A phenylalanine on a loop of the target, a DUF3828 domain-containing protein from Herbaspirillum, meets two helices of a 76-residue minibinder. Every structure and outcome here is computed, and no binding was measured.

Target: MTTLHRPAPPPRPASPSASPSASPAAAPSSAHALRTGAGAVALGMLLTLSGCNNFSGEEQQQAEVVGDFYRIHLKHNAPGLPSADELKQFEPLVSRSLYNLLTRAEAADARYQAAAGPQAAPIVEGDLFTSLFEGATSFAVQSCDSEADRAACQVAFRYQQSGSDESWNDKILLVRENRQWRIDDIEFIGNDQSSQREYLTDNLSDAIQQTE

Starting binder: MYEELFELFREYRKRLKDVKNEEEFEKFLEEFLKKAKEIAEKISDGLRFLGIGLRKAKKFLRDYFKQIMKEREAAQ

Predicted complex (target, then binder):
């Protein structure tokens, strides 16, 4: 008998209002309960102890990982591939897959620089981790929601500098590895949610392939 | 060198508000990409790649233009 289970619907956006007290513990985001039911197995057993706490703890952990990543990124305020110091700081925040991809991109860039000579541009010219070429001057994690071992956080960005004032959103995708949330990809949404989707991991793969 | 690209991009974001339709936008975008490519080539020794930054800039301008057009329609 075939696995006729349709692809699960996308995780629901976070329950709207975590802030209203009218969400007494009863506002566990329904994002994962409906979608997999299976994700509730452990949560069901923890209902009396930490069911609502798990939801709160999960989203807080996801937002902390994303926030730490962008605080590091904005502090360095450097276009292009991360420096060795940035990459070290990112290592506990990103998935093994994304870390390996960033490392491969660094190696590809080094090969390109060696071939192109002393004035060669790096293979990434501009901000790598947000939709705006110039990067962002501030960010806010708006919401996170998850299903099982996958999560997505909506992040609002702003660039306010040099007479420019731009705002946009991007979506940060996470996976759970070794019981820790890790950034696995970035979906660059920008200002038009209906536009063609662009992903960090695709951009890195393309850059690597073009310099092989 | 990145500063020249950033200035060009900011200039084109400002000018985008004067673009009236999709035909004008495509010409506008071609002009931006041509100038951005000339600046990027001053940085490169002739090796070529589709720059991740320029691809993002192209997408951002197109999305921004769509937003401007939507705002114009809503103001009617």

That phenylalanine is the target's Phe133, flanked by hydrophobic Leu132 and acidic Glu134. Mutations always belong to the binder, and each variant is compared with the working design, the best so far.

## Variant 1

Problem: What do p.Arg10Leu, p.Ala57Phe and p.Gln67Ser do?

Solution: Predicted affinity decreases sharply, and the complex cannot be placed reliably. Leucine cannot keep Arg10's salt bridge to target Glu134, and phenylalanine may crowd target Phe133, where Ala57 rests.

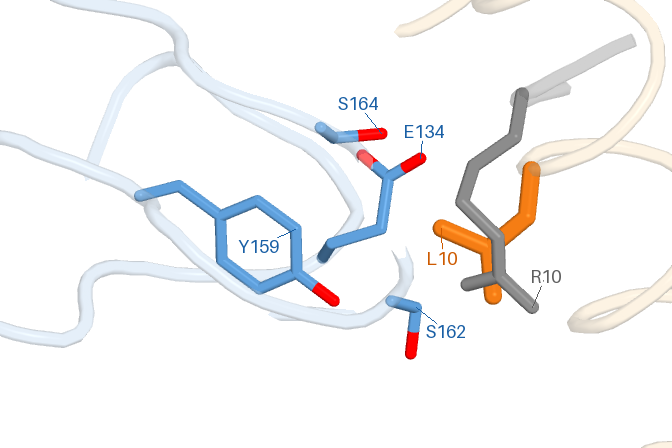
Close-up of p.Arg10Leu, old side chain gray and new orange, with target Glu134, Ser162 and Ser164 in blue. Here and below, any dashes link polar atoms that lie close in one sampled model; some don't hold up in repeat predictions, and the text doesn't count them.

## Variant 2

Problem: How do p.Phe9Asn, p.Arg13Lys and p.Phe49Tyr fare?

Solution: The modelled interaction gets much weaker, leaving no trustworthy pose. Phe9's packing on target Leu132 and Phe133 is at stake, as are Arg13's salt bridges to target Glu134 and Glu166, but the effects are inseparable.

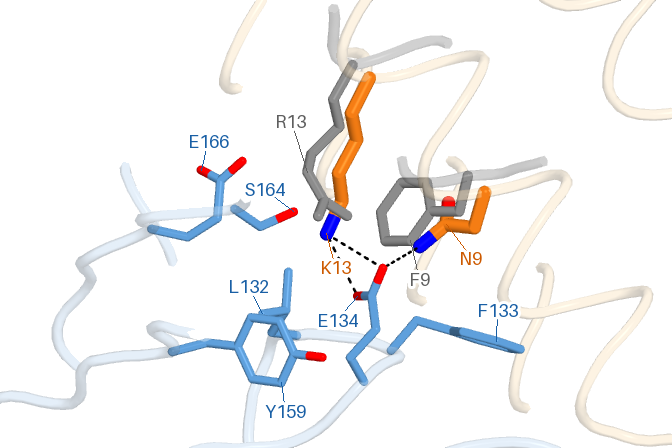
Mutations p.Arg13Lys and p.Phe9Asn beside target Phe133, Glu134 and Glu166.

## Variant 3

Problem: What follows from p.Leu5Met, p.Phe9Ala and p.Tyr64Lys?

Solution: Predicted affinity increases greatly, and this becomes the working design. Lys64 forms a salt bridge with target Glu166, which tyrosine only grazes. Met5 keeps leucine's contact with target Phe133, while Ala9 gives up most of phenylalanine's packing. The new charge pair plausibly helps, though no mutation is tested alone.

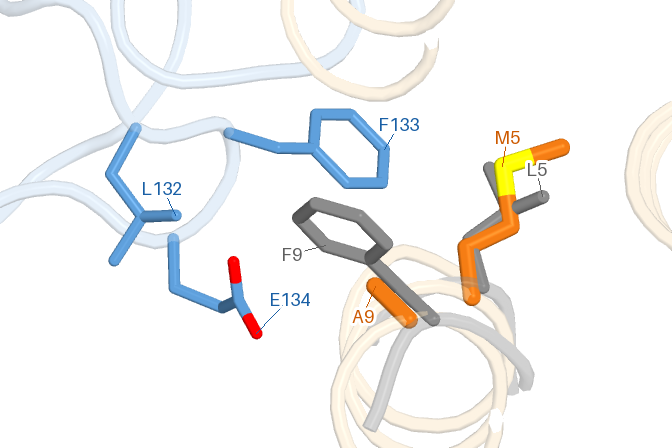
Mutations p.Phe9Ala and p.Leu5Met with target Leu132, Phe133 and Glu134.

## Variant 4

Problem: Do p.Tyr2Phe and p.Lys56Arg make a difference?

Solution: The modelled interaction gets weaker. Lacking a hydroxyl, Phe2 loses the hydrogen bond to target Val124's backbone. Lys56 bonds to the backbone of target Asp127, Leu128 and Thr130; arginine trades Asp127 for target Asn203, perhaps fitting this loop less neatly.

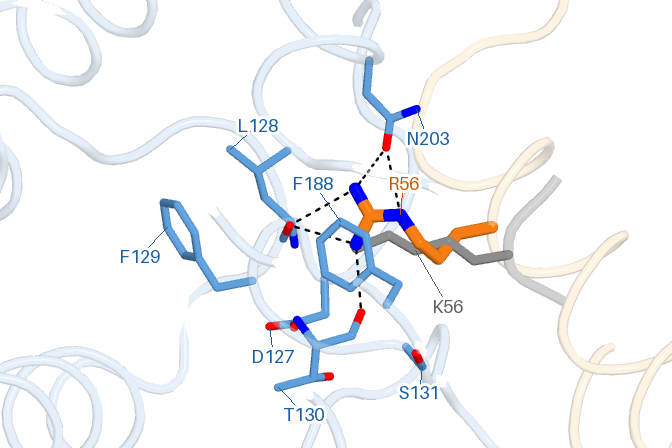
Mutation p.Lys56Arg among target Asp127, Leu128, Thr130 and Asn203.

## Variant 5

Problem: What about p.Arg55Ile with p.Phe60Asp?

Solution: Predicted affinity decreases steeply, and no dependable pose emerges. Isoleucine cannot reproduce Arg55's hydrogen bond to target Asn203. Phe60 lies against target Leu132, Trp168 and Glu166, a hydrophobic and acidic setting that probably disfavors aspartate.

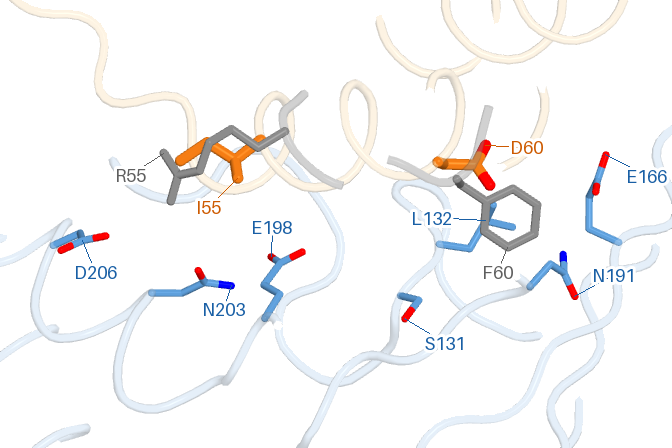
Mutations p.Phe60Asp and p.Arg55Ile with target Leu132, Glu166 and Asn203.

## Variant 6

Problem: Where do p.Asp63Glu and p.Lys64Trp lead?

Solution: To a far weaker modelled interaction. Glu63 gains hydrogen bonds to target Asn191 and Ser195, but Trp64 exchanges the salt bridge with target Glu166 for packing against Asn191. This again suggests that the bridge matters.

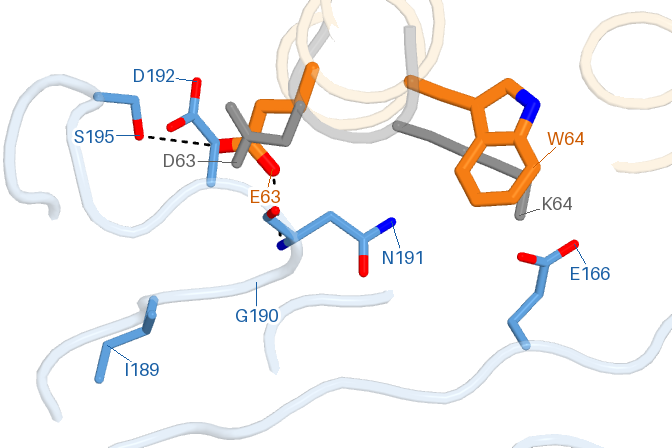
Mutations p.Asp63Glu and p.Lys64Trp near target Glu166, Asn191 and Ser195.

## Variant 7

Problem: How does the binder respond to p.Phe49Ala and p.Ala57Ile?

Solution: Predicted affinity is essentially unchanged, and neither is kept. Ala49 loses the ring's packing on target Gln210, while Ile57, like alanine, touches target Phe133. New contacts elsewhere, including a hydrogen bond from binder Asp45 to target Tyr112, may compensate.

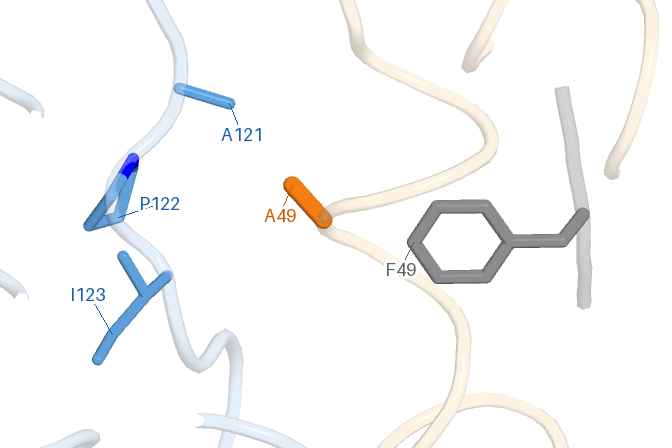
Mutation p.Phe49Ala by target Ala121, Pro122 and Ile123, the old binder overlaid on the new pose.

## Variant 8

Problem: What comes of p.Ile52Trp, p.Phe60Ile and p.Lys66Glu?

Solution: Predicted affinity decreases. Trp52 adds packing on target Val124 and Leu128, but Ile60 loses target Glu166 and Trp168, and Glu66 loses lysine's faint touch on target Asp192. Removing the broad ring at 60 may outweigh the gain.

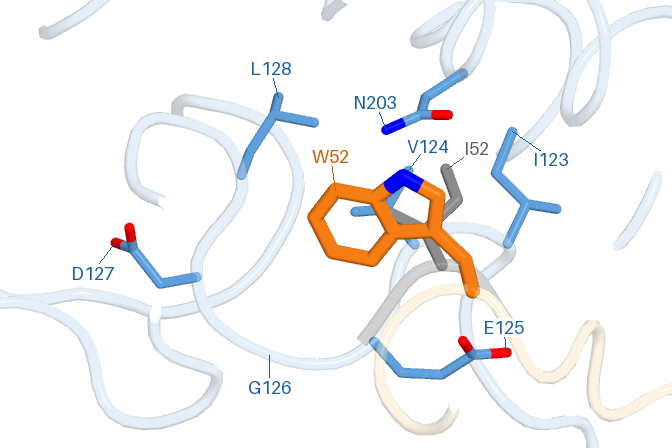
Mutation p.Ile52Trp with target Val124, Leu128 and Asn203.

## Variant 9

Problem: Which way do p.Arg13Lys and p.Lys59Glu move the prediction?

Solution: The modelled interaction gets much weaker. Lys13 keeps the salt bridge to target Glu134 but loses the Glu166 bridge and Ser164 hydrogen bond that arginine's wider head makes. Glu59 also brings negative charge near target Glu198, a possible further cost.

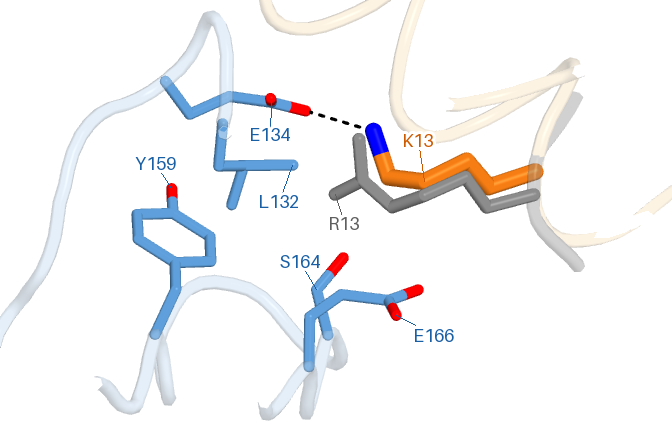
Mutation p.Arg13Lys facing target Glu134, Ser164 and Glu166.

## Variant 10

Problem: And p.Tyr2Phe, p.Arg13Lys and p.Phe49Lys together?

Solution: A large decrease in predicted affinity follows. Lys13 again bridges only to target Glu134, Phe2 drops the bond to target Val124, and Lys49 scarcely reaches target Gln210. Suspicion of lysine at 13 grows, without proof.

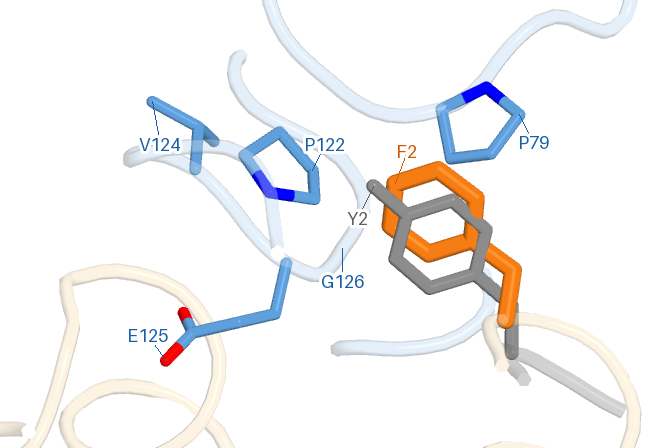
Mutation p.Tyr2Phe beside target Pro79, Val124 and Glu125.

## Variant 11

Problem: What should we expect of p.Arg10Lys and p.Phe49Tyr?

Solution: The modelled interaction weakens. Lys10 retains the hydrogen bond to target Tyr159 and swaps contact with target Ser162 for Glu134, while Tyr49 only brushes target Gln210. These small shifts do not clearly explain the result.

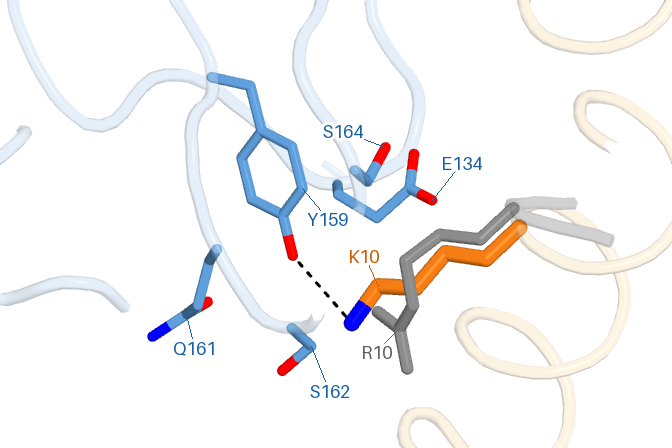
Mutation p.Arg10Lys with target Glu134, Tyr159 and Ser162.

## Variant 12

Problem: What happens with p.Phe6Ala and p.Lys56Tyr?

Solution: Predicted affinity increases, and both enter the working design. Ala6 loses target Pro79 but still touches target Phe133 and Glu134. Tyr56 lies along the target loop, keeping lysine's backbone hydrogen bond only at Leu128. Packing may replace the lost bonds, or the smaller residue at 6 may seat helix 1 better.

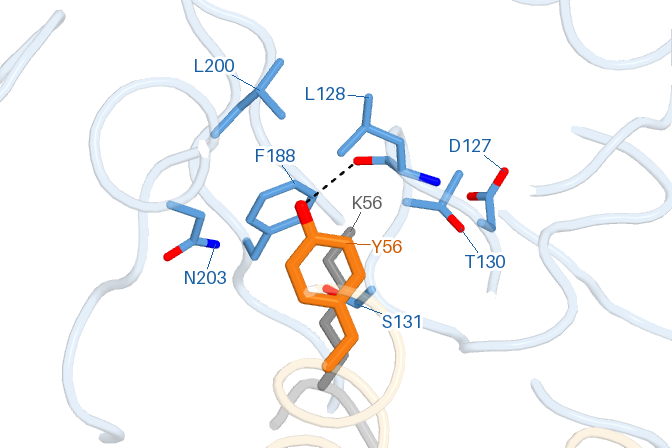
Mutation p.Lys56Tyr against target Asp127, Leu128, Thr130 and Phe188.

## Variant 13

Problem: How does p.Tyr2Phe fare alongside p.Ile43Leu?

Solution: The modelled interaction holds about steady, and the working design stays. Leu43 preserves contact with target Gln119, and Phe2 with target Pro79, Gly126 and Phe133. Here Tyr2 has no bond to target Val124 to lose, which may explain the tolerance.

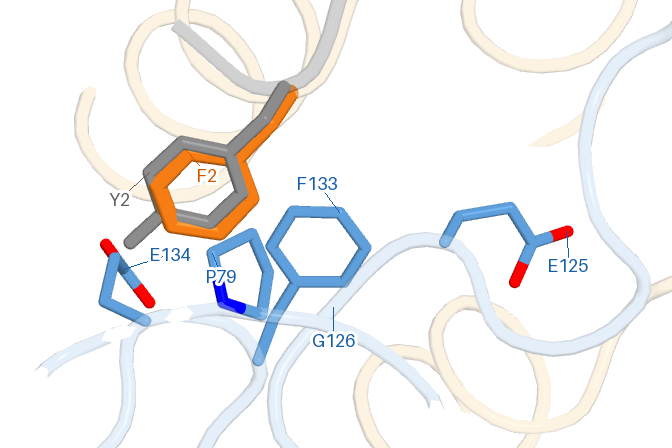
Mutation p.Tyr2Phe with target Pro79, Gly126 and Phe133.

## Variant 14

Problem: What do p.Phe49His and p.Gly53Arg bring?

Solution: Predicted affinity decreases. Both new side chains hydrogen-bond to the target backbone, but His49 leaves target Gln210 and Thr211, and Gly53's backbone bond to target Glu125 disappears. The new bonds may not repay the cost of stripping water from polar groups.

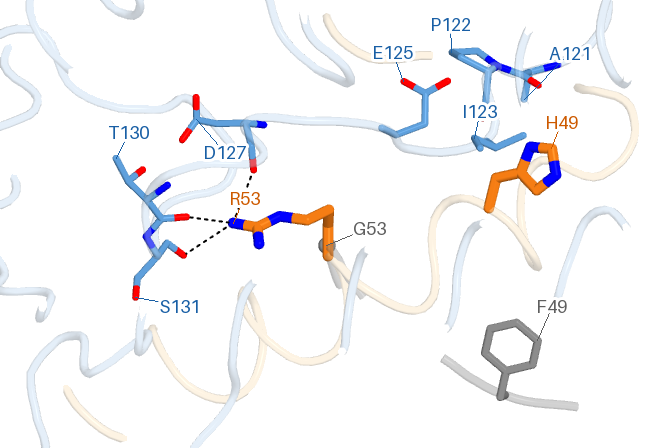
Mutations p.Phe49His and p.Gly53Arg near target Pro122, Glu125 and Asp127, the old binder overlaid on the new pose.

## Variant 15

Problem: What is the effect of p.Ser44Lys with p.Tyr56Lys?

Solution: The modelled interaction gets stronger, and both are carried forward. In the binder's loop, Lys44 keeps serine's contact with target Ala120 and adds hydrogen bonds to the backbone of target Ala116 and Ala121. Lys56 regains its bonds to target Asp127 and Thr130. Since exchanges in both directions at 56 accompany gains, the partner mutations may be responsible.

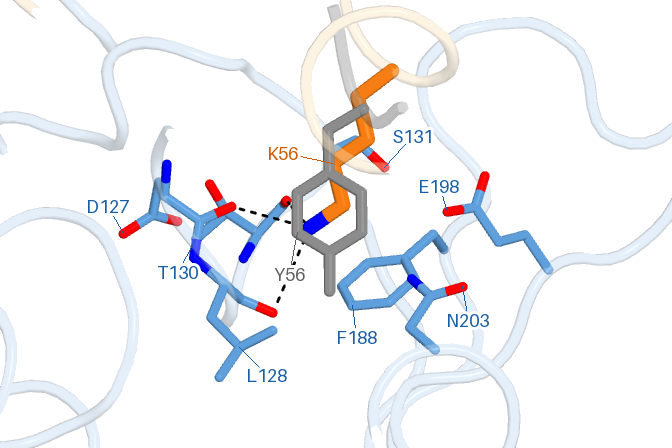
Mutation p.Tyr56Lys among target Asp127, Leu128 and Thr130.

## Variant 16

Problem: Do p.Met5Leu and p.Phe49Tyr shift the balance?

Solution: Predicted affinity stays about level, so neither is adopted. Leu5 covers target Phe133 as methionine does, and Tyr49 keeps phenylalanine's contacts while adding target Ala121, consistent with like replacing like.

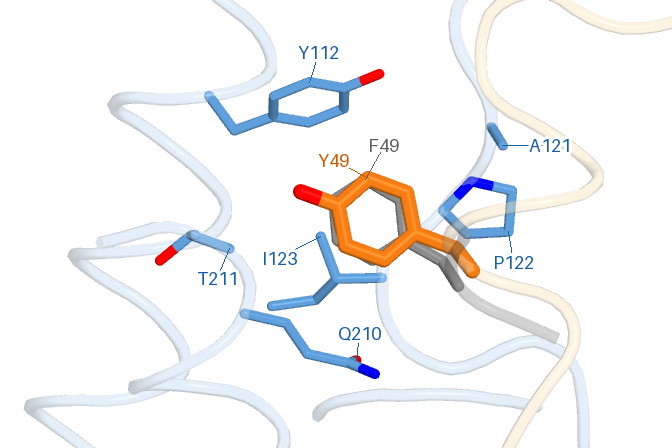
Mutation p.Phe49Tyr with target Tyr112, Ile123 and Gln210.

## What the target wants

The best design overall is variant 15: MYEEMAELAREYRKRLKDVKNEEEFEKFLEEFLKKAKEIAEKIKDGLRFLGIGLRKAKKFLRDKFKQIMKEREAAQ

It carries p.Leu5Met, p.Phe6Ala, p.Phe9Ala, p.Ser44Lys and p.Tyr64Lys, with a confidently modelled interface and far higher predicted affinity than the start.

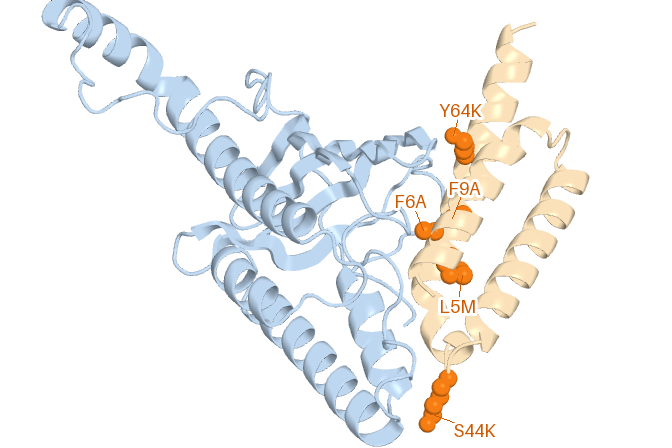
The final complex, target pale blue and binder pale orange, with side chains that differ from the start as orange spheres.

Because mutations come in groups, preferences at single positions are inferences. The predictions favor positive charge facing the target's Glu134 and Glu166, supplied by binder Arg13 and Lys64, with Arg10 nearby on target Tyr159. They favor an aromatic binder Phe60 against target Leu132 and Trp168, and, near target Phe133, methionine or leucine at binder position 5 and an aromatic ring at 2. Alanine suffices at 6 and 9.

Binder Lys44 and Lys56 offer hydrogen bonds to the target's backbone, although tyrosine also serves at 56. Binder position 49 tolerates several uncharged side chains, depending on context. The predictions argue against lysine at 13, acids at 59 or 60, arginine at 53 and tryptophan at 64.